The target is a DUF2288 family protein from Oligoflexus.

Target sequence: MSQNPELELRPKLAAEVDIAPWSALVRHFAFGRVYVVRPPWDILDAALALHRDDKAAVQEAMTQKRLEQPHDEEVQAWVTTNANFDVLVISPFVLIQVQNDRQT

Starting nanobody, numbered sequentially along the chain: QVQLVESGGGLVRPGGSLRLSCAASGSTSGISIMGWYRQAPGKQRELVARIGKYGFTNYADSVKGRFTISRDNAKNAVYLQMNSLKPEDTAVYYCNALSYSPYRISYWGQGTQVTVSS

Folding the sequences together gives this model.
């Protein structure tokens, strides 16, 4: 079987996504490692762009606010609620994404 | 495609216990997060508990201390031990599996009814 690393990358990274409360992320945030992934990106879109060192895609995502460091206001809310996130580490970045807990 | 099959629901008196089980089958390699949601009549589906691949958990405030989620990665199964059940816990409980491959998608079971009534 041909092993194309590109075809196996997404499922490999997807299997590493985990959850964490804000309290587990605070140290990483203090060191500037935490980046929030926002729609329409999911956490894997960000992970793939960073893994591939796709500087143009990363810069575009930052300009569009799809990938950015948390804002002070939302961090304050997350501290208060001890919010939970999907998390994926692409060293040195800790990628997080807020999930909607209510479904219809 | 992933299929989720729940079991373990039923009718129980307040203060009683139930254990829900859910097994995932199919293309399960991309599943990262599994969990349980519930929906009472006329309400939106809400999170009950989530569990990550390495056992980190997240619980709704209303169930903390009473419910325990656990996971068997080898079987691709997730469990919900429900203790000290209250009438407010009455709902259809849905198993959920979240995959980020080939794209971000949640898979849902068909649901199992839990009824807590005198």
């Amino acid at each position: 079987m041909s092993q194309n690393p590109e075809l196996e990358l997404r499922p490999k990274l997807a299997a590493e996504v985990d959850i964490a409360p804000w309290s587990a992320l605070v140290r990483h945030f203090a060191f500037g490692r935490v980046y929030v992934v926002r729609p329409p990106w999911d956490i894997l879109d960000a992970a793939l762009a960073l893994h591939r060192d796709d500087k143009a895609a990363v810069q575009e995502a930052m300009t569009q606010k799809r990938l950015e460091q948390p804002h002070d206001e939302e961090v304050q809310a997350w501290v208060t609620t001890n919010a939970n996130f999907d998390v994926l580490v692409i060293s040195p970045f800790v990628l997080i994404q807020v999930q909607n807990d209510r479904q219809t | 495609q992933v299929q989720l099959v729940e079991s373990g629901g039923g009718l129980v008196r307040p203060g009683g216990s139930l254990r829900l089980s859910c097994a995932a089958s199919g293309s399960t390699s991309g599943i990262s997060i599994m969990g349980w949601y519930r929906q009472a009549p006329g309400k939106q589906r809400e999170l009950v508990a989530r569990i990550g691949k390495y056992g980190f958990t997240n619980y709704a405030d209303s169930v903390k201390g009473r419910f325990t989620i656990s996971r068997d990665n080898a079987k691709n199964a997730v469990y919900l031990q429900m203790n000290s059940l209250k009438p407010e816990d009455t709902a259809v409980y849905y198993c959920n599996a979240l995959s980020y491959s080939p794209y971000r998608i949640s898979y849902w079971g068909q649901g199992t009814q839990v009824t807590v009534s005198s």

All structures and binding effects here are computed predictions, not measurements.

Problem: The nanobody's Ser29 and Ser32 (CDR1) meet target Ala15 and Val17. In CDR2, Arg50 forms a salt bridge with target Asp86, and Phe56 grazes target Asp18 and Ile19. What does p.Ser29Phe/p.Ser32Thr/p.Arg50Tyr/p.Phe56Ile do?

Solution: Predicted affinity falls sharply, and no reliable complex emerges. Losing the salt bridge may contribute, but no change is isolated.

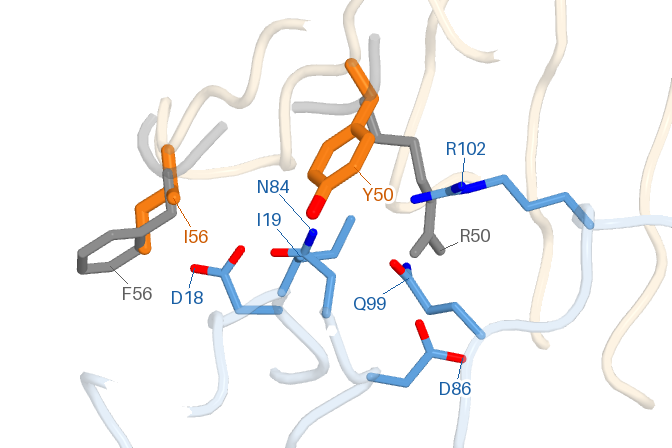
The p.Arg50Tyr/p.Phe56Ile sites near target Asp18, Ile19 and Asp86, with old side chains gray, new ones orange and target residues blue. These views use one predicted model apiece and draw its polar contacts as dashes; a bond that most other predictions lack is treated as absent in the text.

Problem: What about p.Phe56Ser alone, replacing the ring that skims target Asp18 and Ile19?

Solution: The mutant is predicted to bind far better and becomes the current lead. Serine rests against target Ile19, suggesting that a small side chain lets CDR2 settle onto this strand.

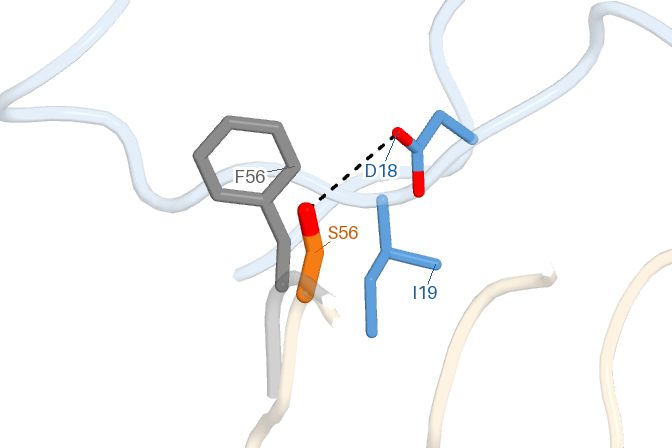
p.Phe56Ser beside target Asp18 and Ile19.

Problem: Gly52 in CDR2 lightly brushes target Asp18 and Ile19. How does p.Gly52Gln fare?

Solution: Predicted affinity is much lower. Glutamine hydrogen-bonds to the target backbone at Glu16 and Val17, but the nanobody docks differently, probably because the original fit leaves no room for it.

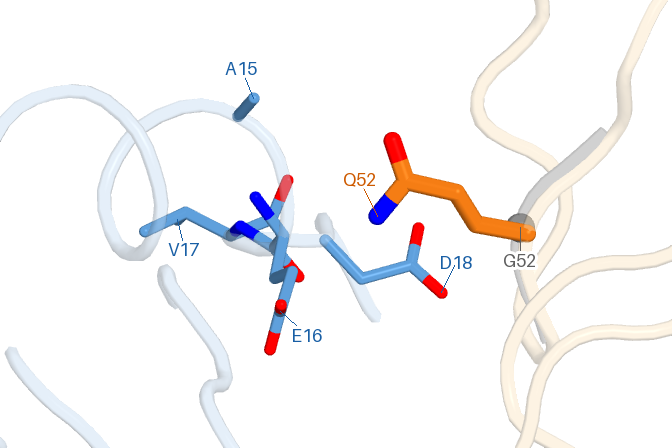
p.Gly52Gln near target Glu16, Val17 and Asp18, with the old binder laid onto the new pose.

Problem: Arg50 contacts target Ile19 and Gln99 and pairs with target Asp86. What follows from p.Arg50Gln?

Solution: This mutant is predicted to bind worse. Glutamine still reaches Ile19 and Gln99, but being neutral it cannot form the salt bridge, the likely cost.

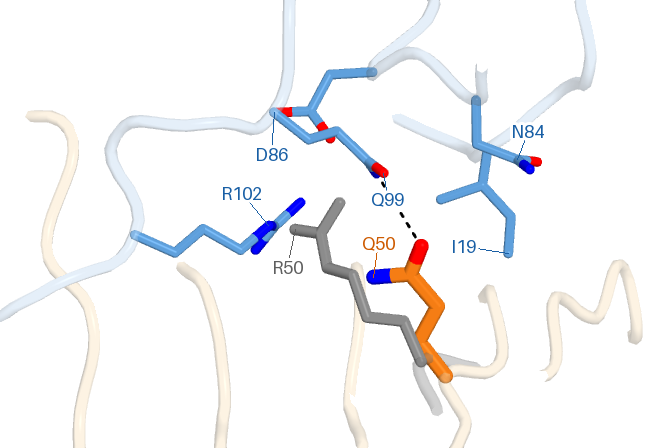
p.Arg50Gln with target Ile19, Asp86 and Gln99.

Problem: Ser32 lies near target Val17, Ile33 (CDR1) against target Ile19, Tyr54 (CDR2) near target Asp18, and Leu98 (CDR3) near target Asp86. What does p.Ser32Tyr/p.Ile33Thr/p.Tyr54Leu/p.Leu98Phe do?

Solution: Predicted affinity drops steeply. Tyr32 hydrogen-bonds to target Asp86, but the binder shifts and Arg50 loses its salt bridge. The new contact may displace a more useful one, though any of the changes could be responsible.

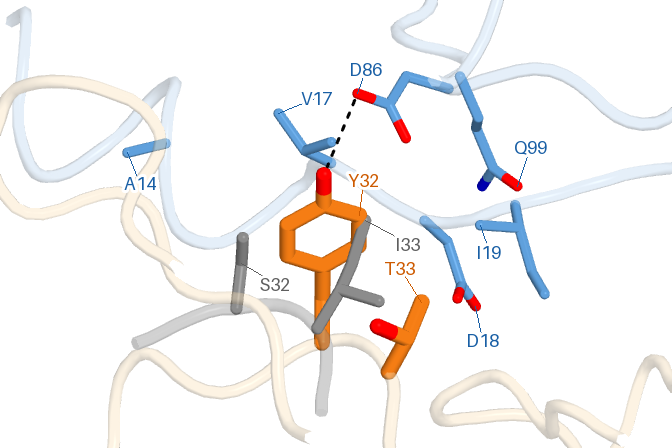
p.Ser32Tyr/p.Ile33Thr near target Val17, Ile19 and Asp86.

Problem: Tyr54 only grazes target Ala15, Glu16 and Asp18. What happens with p.Tyr54Ser?

Solution: Predicted affinity rises, making this the current lead. Ser54 hydrogen-bonds to target Asp18 through both backbone and side chain. A short hydroxyl-bearing residue apparently reaches this acid more readily than a long ring does.

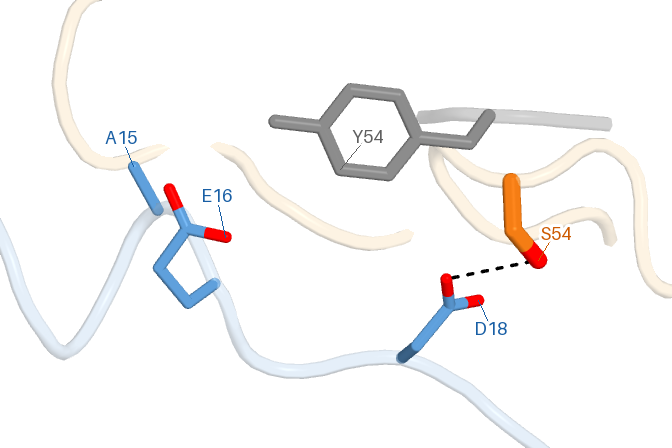
p.Tyr54Ser beside target Ala15, Glu16 and Asp18.

Problem: In CDR2, Lys53, Ser54 and Ser56 hydrogen-bond to target Ala15, Asp18 and Ile19, respectively, while Pro102 (CDR3) bonds to target Arg10 through its backbone. How does p.Lys53Arg/p.Ser54Tyr/p.Ser56Phe/p.Pro102Tyr compare?

Solution: It is predicted to bind far worse, with no dependable placement. Undoing both favorable serine changes is a plausible cause.

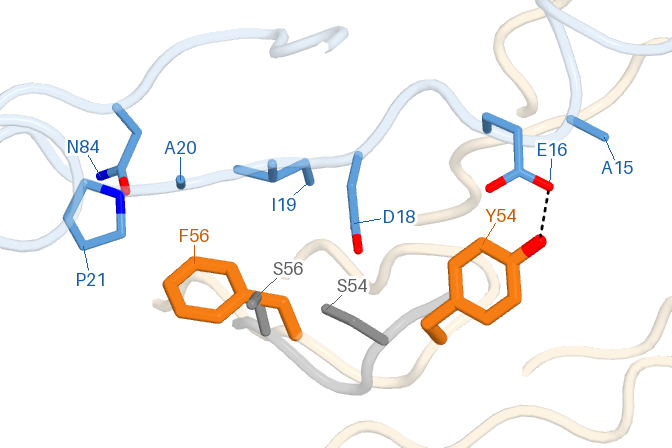
The p.Ser54Tyr/p.Ser56Phe sites near target Asp18 and Ile19.

Problem: Ser32 touches target Ala14, Ala15 and Val17. In CDR3, Ser99 has no lasting contact, Pro102 bonds to target Arg10, and Tyr103 skims that arginine. What does p.Ser32Gly/p.Ser99Asp/p.Pro102Tyr/p.Tyr103Gly do?

Solution: Predicted affinity is higher, and the mutant becomes the current lead. Tyr102 lies against target Leu7 and Arg10 and hydrogen-bonds to the Leu7 backbone. The other new residues make only faint contact, while the binder's Ile33 gains target Val17 and Asp18. A ring may suit this helix surface, but the credit belongs to the set.

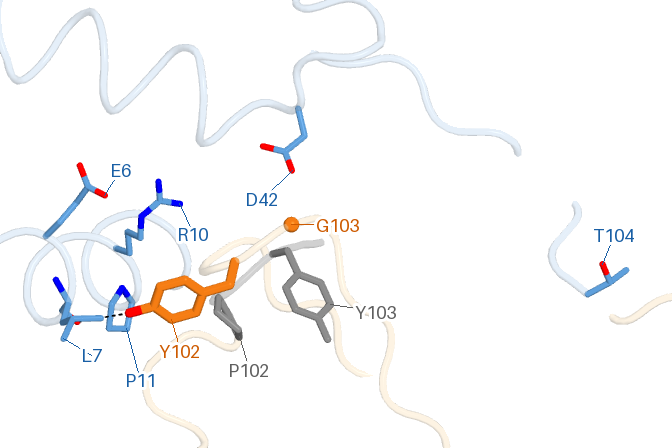
p.Pro102Tyr/p.Tyr103Gly near target Leu7, Arg10 and Asp42.

Problem: Gly52 still sits at the edge of target Asp18 and Ile19. What comes of p.Gly52Trp?

Solution: The mutant is predicted to bind much worse. Tryptophan hydrogen-bonds to Asp18, but the binder's Ile33 loses target Val17, Asp18 and Asp86, suggesting that the ring wedges the surfaces apart.

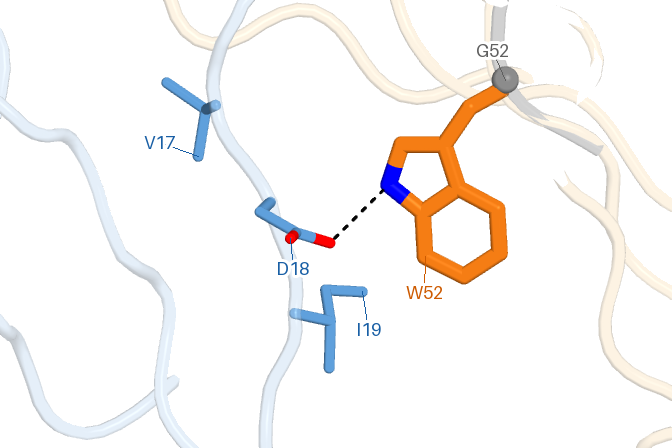
p.Gly52Trp near target Val17, Asp18 and Ile19, with the old binder laid onto the new pose.

Problem: Ile33 covers target Val17, Asp18, Ile19 and Asp86. Ser29 and Ile31 brush target Ala15, and Asp99 brushes target Ala14. How does p.Ser29Leu/p.Ile31Asn/p.Ile33Ala/p.Asp99Arg fare?

Solution: Predicted affinity plunges, leaving no trustworthy binding geometry. Trimming the well-connected Ile33 is one suspect among the changes.

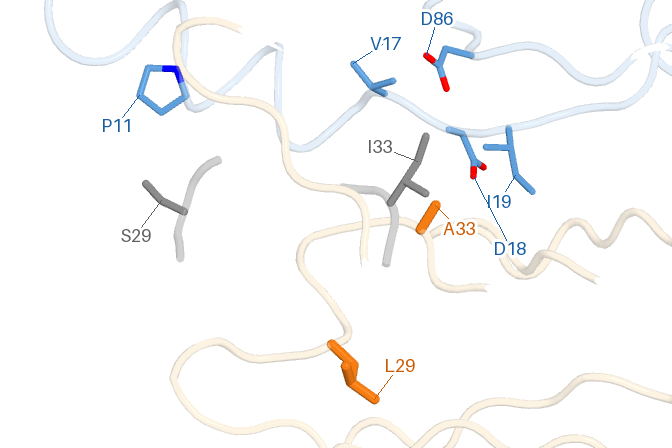
The p.Ser29Leu/p.Ile33Ala sites with target Pro11, Val17, Ile19 and Asp86.

Problem: Asn58 in CDR2 leans on target Asn84. What does p.Asn58Gly do?

Solution: Predicted affinity falls. Glycine scarcely reaches Asn84, and some CDR3 contacts also disappear, so the asparagine may help steady the wider interface.

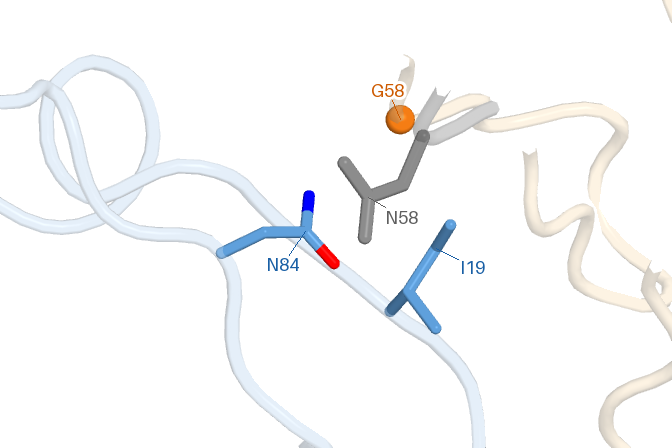
p.Asn58Gly beside target Ile19 and Asn84.

Problem: Ile33 and Ser56 touch target Ile19, Tyr102 meets target Leu7 and Arg10, and Arg104 (CDR3) bonds to target Asp42, Asp86 and Gln99. What about p.Ile33His/p.Ser56Asp/p.Tyr102Arg/p.Arg104Ile?

Solution: Predicted affinity is far lower, and the docking is uncertain. Placing like charges near target Asp18 and Arg10 could hurt, as could losing the old contacts.

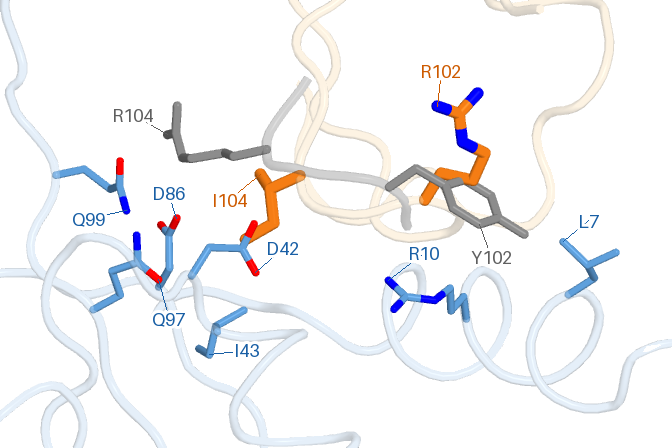
p.Tyr102Arg/p.Arg104Ile near target Leu7, Arg10, Asp42 and Asp86, with the mutant laid onto the earlier pose.

Problem: Tyr100 in CDR3 nestles among target Ala14, Val17, Asp42, Ile43 and Leu44, hydrogen-bonding to target Asp86 and Gln99. What follows from p.Tyr100Trp?

Solution: It is predicted to bind worse. Tryptophan keeps those neighbors and the Asp86 bond but loses the Gln99 bond, and the binder's Ile33 and Arg50 shed contacts. The pocket seems better matched to tyrosine's size and hydroxyl.

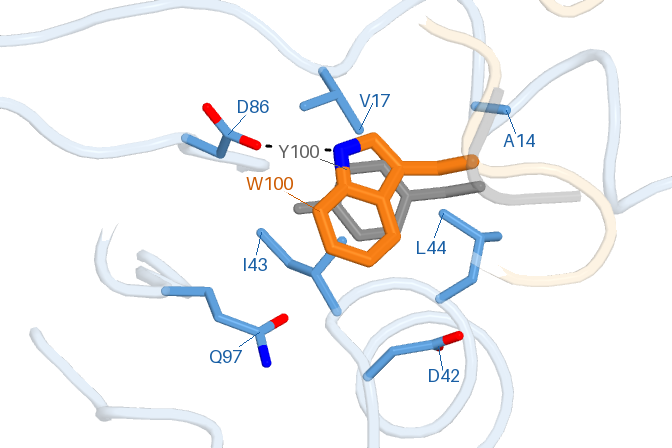
p.Tyr100Trp among target Ala14, Val17, Ile43, Leu44 and Asp86.

Problem: Arg104 pairs with target Asp86 and hydrogen-bonds to target Asp42 and Gln99. How does p.Arg104Lys compare?

Solution: Predicted affinity is essentially unchanged, so the current lead stays. Lysine keeps both hydrogen bonds without the salt bridge, which therefore looks dispensable here.

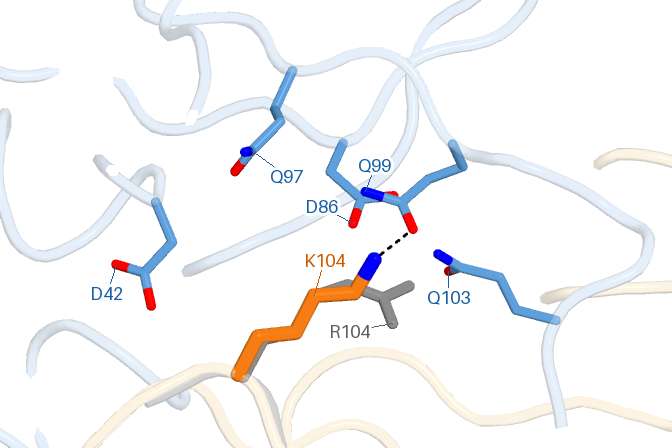
p.Arg104Lys with target Asp42, Asp86 and Gln99.

Problem: Lys53 hydrogen-bonds to target Asp18 through its backbone. What does p.Lys53Arg do alone?

Solution: The mutant is predicted to bind about as well and is not adopted. Arginine only skims target Ala15 and Asp18, suggesting that the choice between these basic side chains matters little.

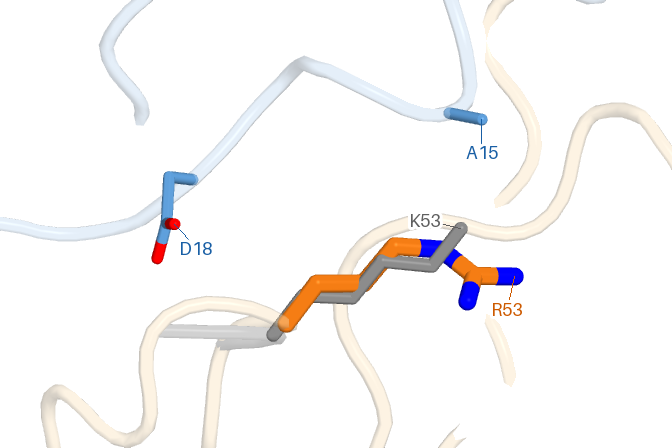
p.Lys53Arg beside target Ala15 and Asp18.

Problem: Gly52 lies just off target Asp18 and Ile19. What happens with p.Gly52Thr?

Solution: Predicted affinity is lower. Threonine hardly touches Asp18, yet the binder shifts, Ile33 loses contacts and the Arg50 salt bridge breaks. Even a modest side chain appears to crowd this spot.

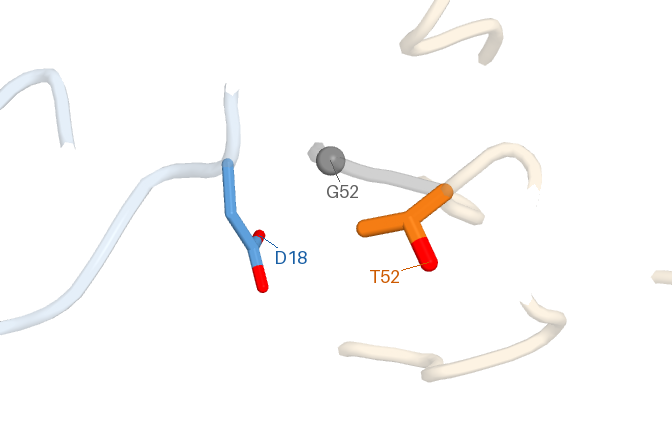
p.Gly52Thr beside target Asp18.

The best design carries p.Ser32Gly/p.Tyr54Ser/p.Phe56Ser/p.Ser99Asp/p.Pro102Tyr/p.Tyr103Gly and is predicted to bind far better than the starting nanobody.

Final sequence: QVQLVESGGGLVRPGGSLRLSCAASGSTSGIGIMGWYRQAPGKQRELVARIGKSGSTNYADSVKGRFTISRDNAKNAVYLQMNSLKPEDTAVYYCNALDYSYGRISYWGQGTQVTVSS

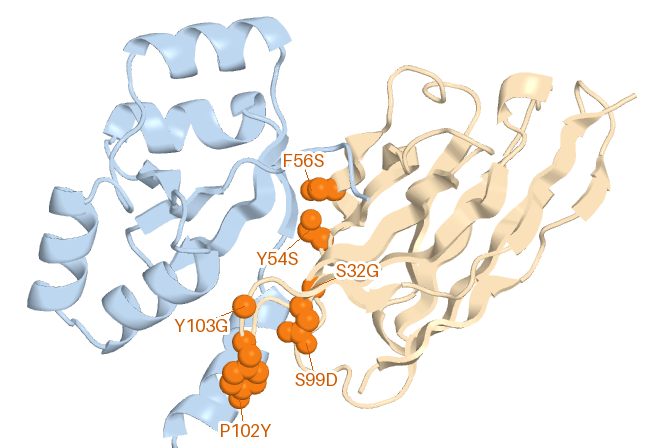
The final complex, with the target pale blue, the binder pale orange and side chains that differ from the start as orange spheres.

The predictions favor a close fit along target Asp18 and Ile19, with glycine at binder position 52, small serines at 54 and 56, and hydrophobic Ile33 alongside. They favor positively charged Arg50 against target Asp86, Asn58 against target Asn84, and Tyr100 in the pocket lined by target Val17, Ile43 and Leu44. Tyr102 against target Leu7 and Arg10 is supported only as part of a group of changes, while binder positions 53 and 104 accept lysine or arginine. They argue against adding bulk at 52, 54 or 56, neutralizing Arg50, stripping Asn58 or enlarging Tyr100.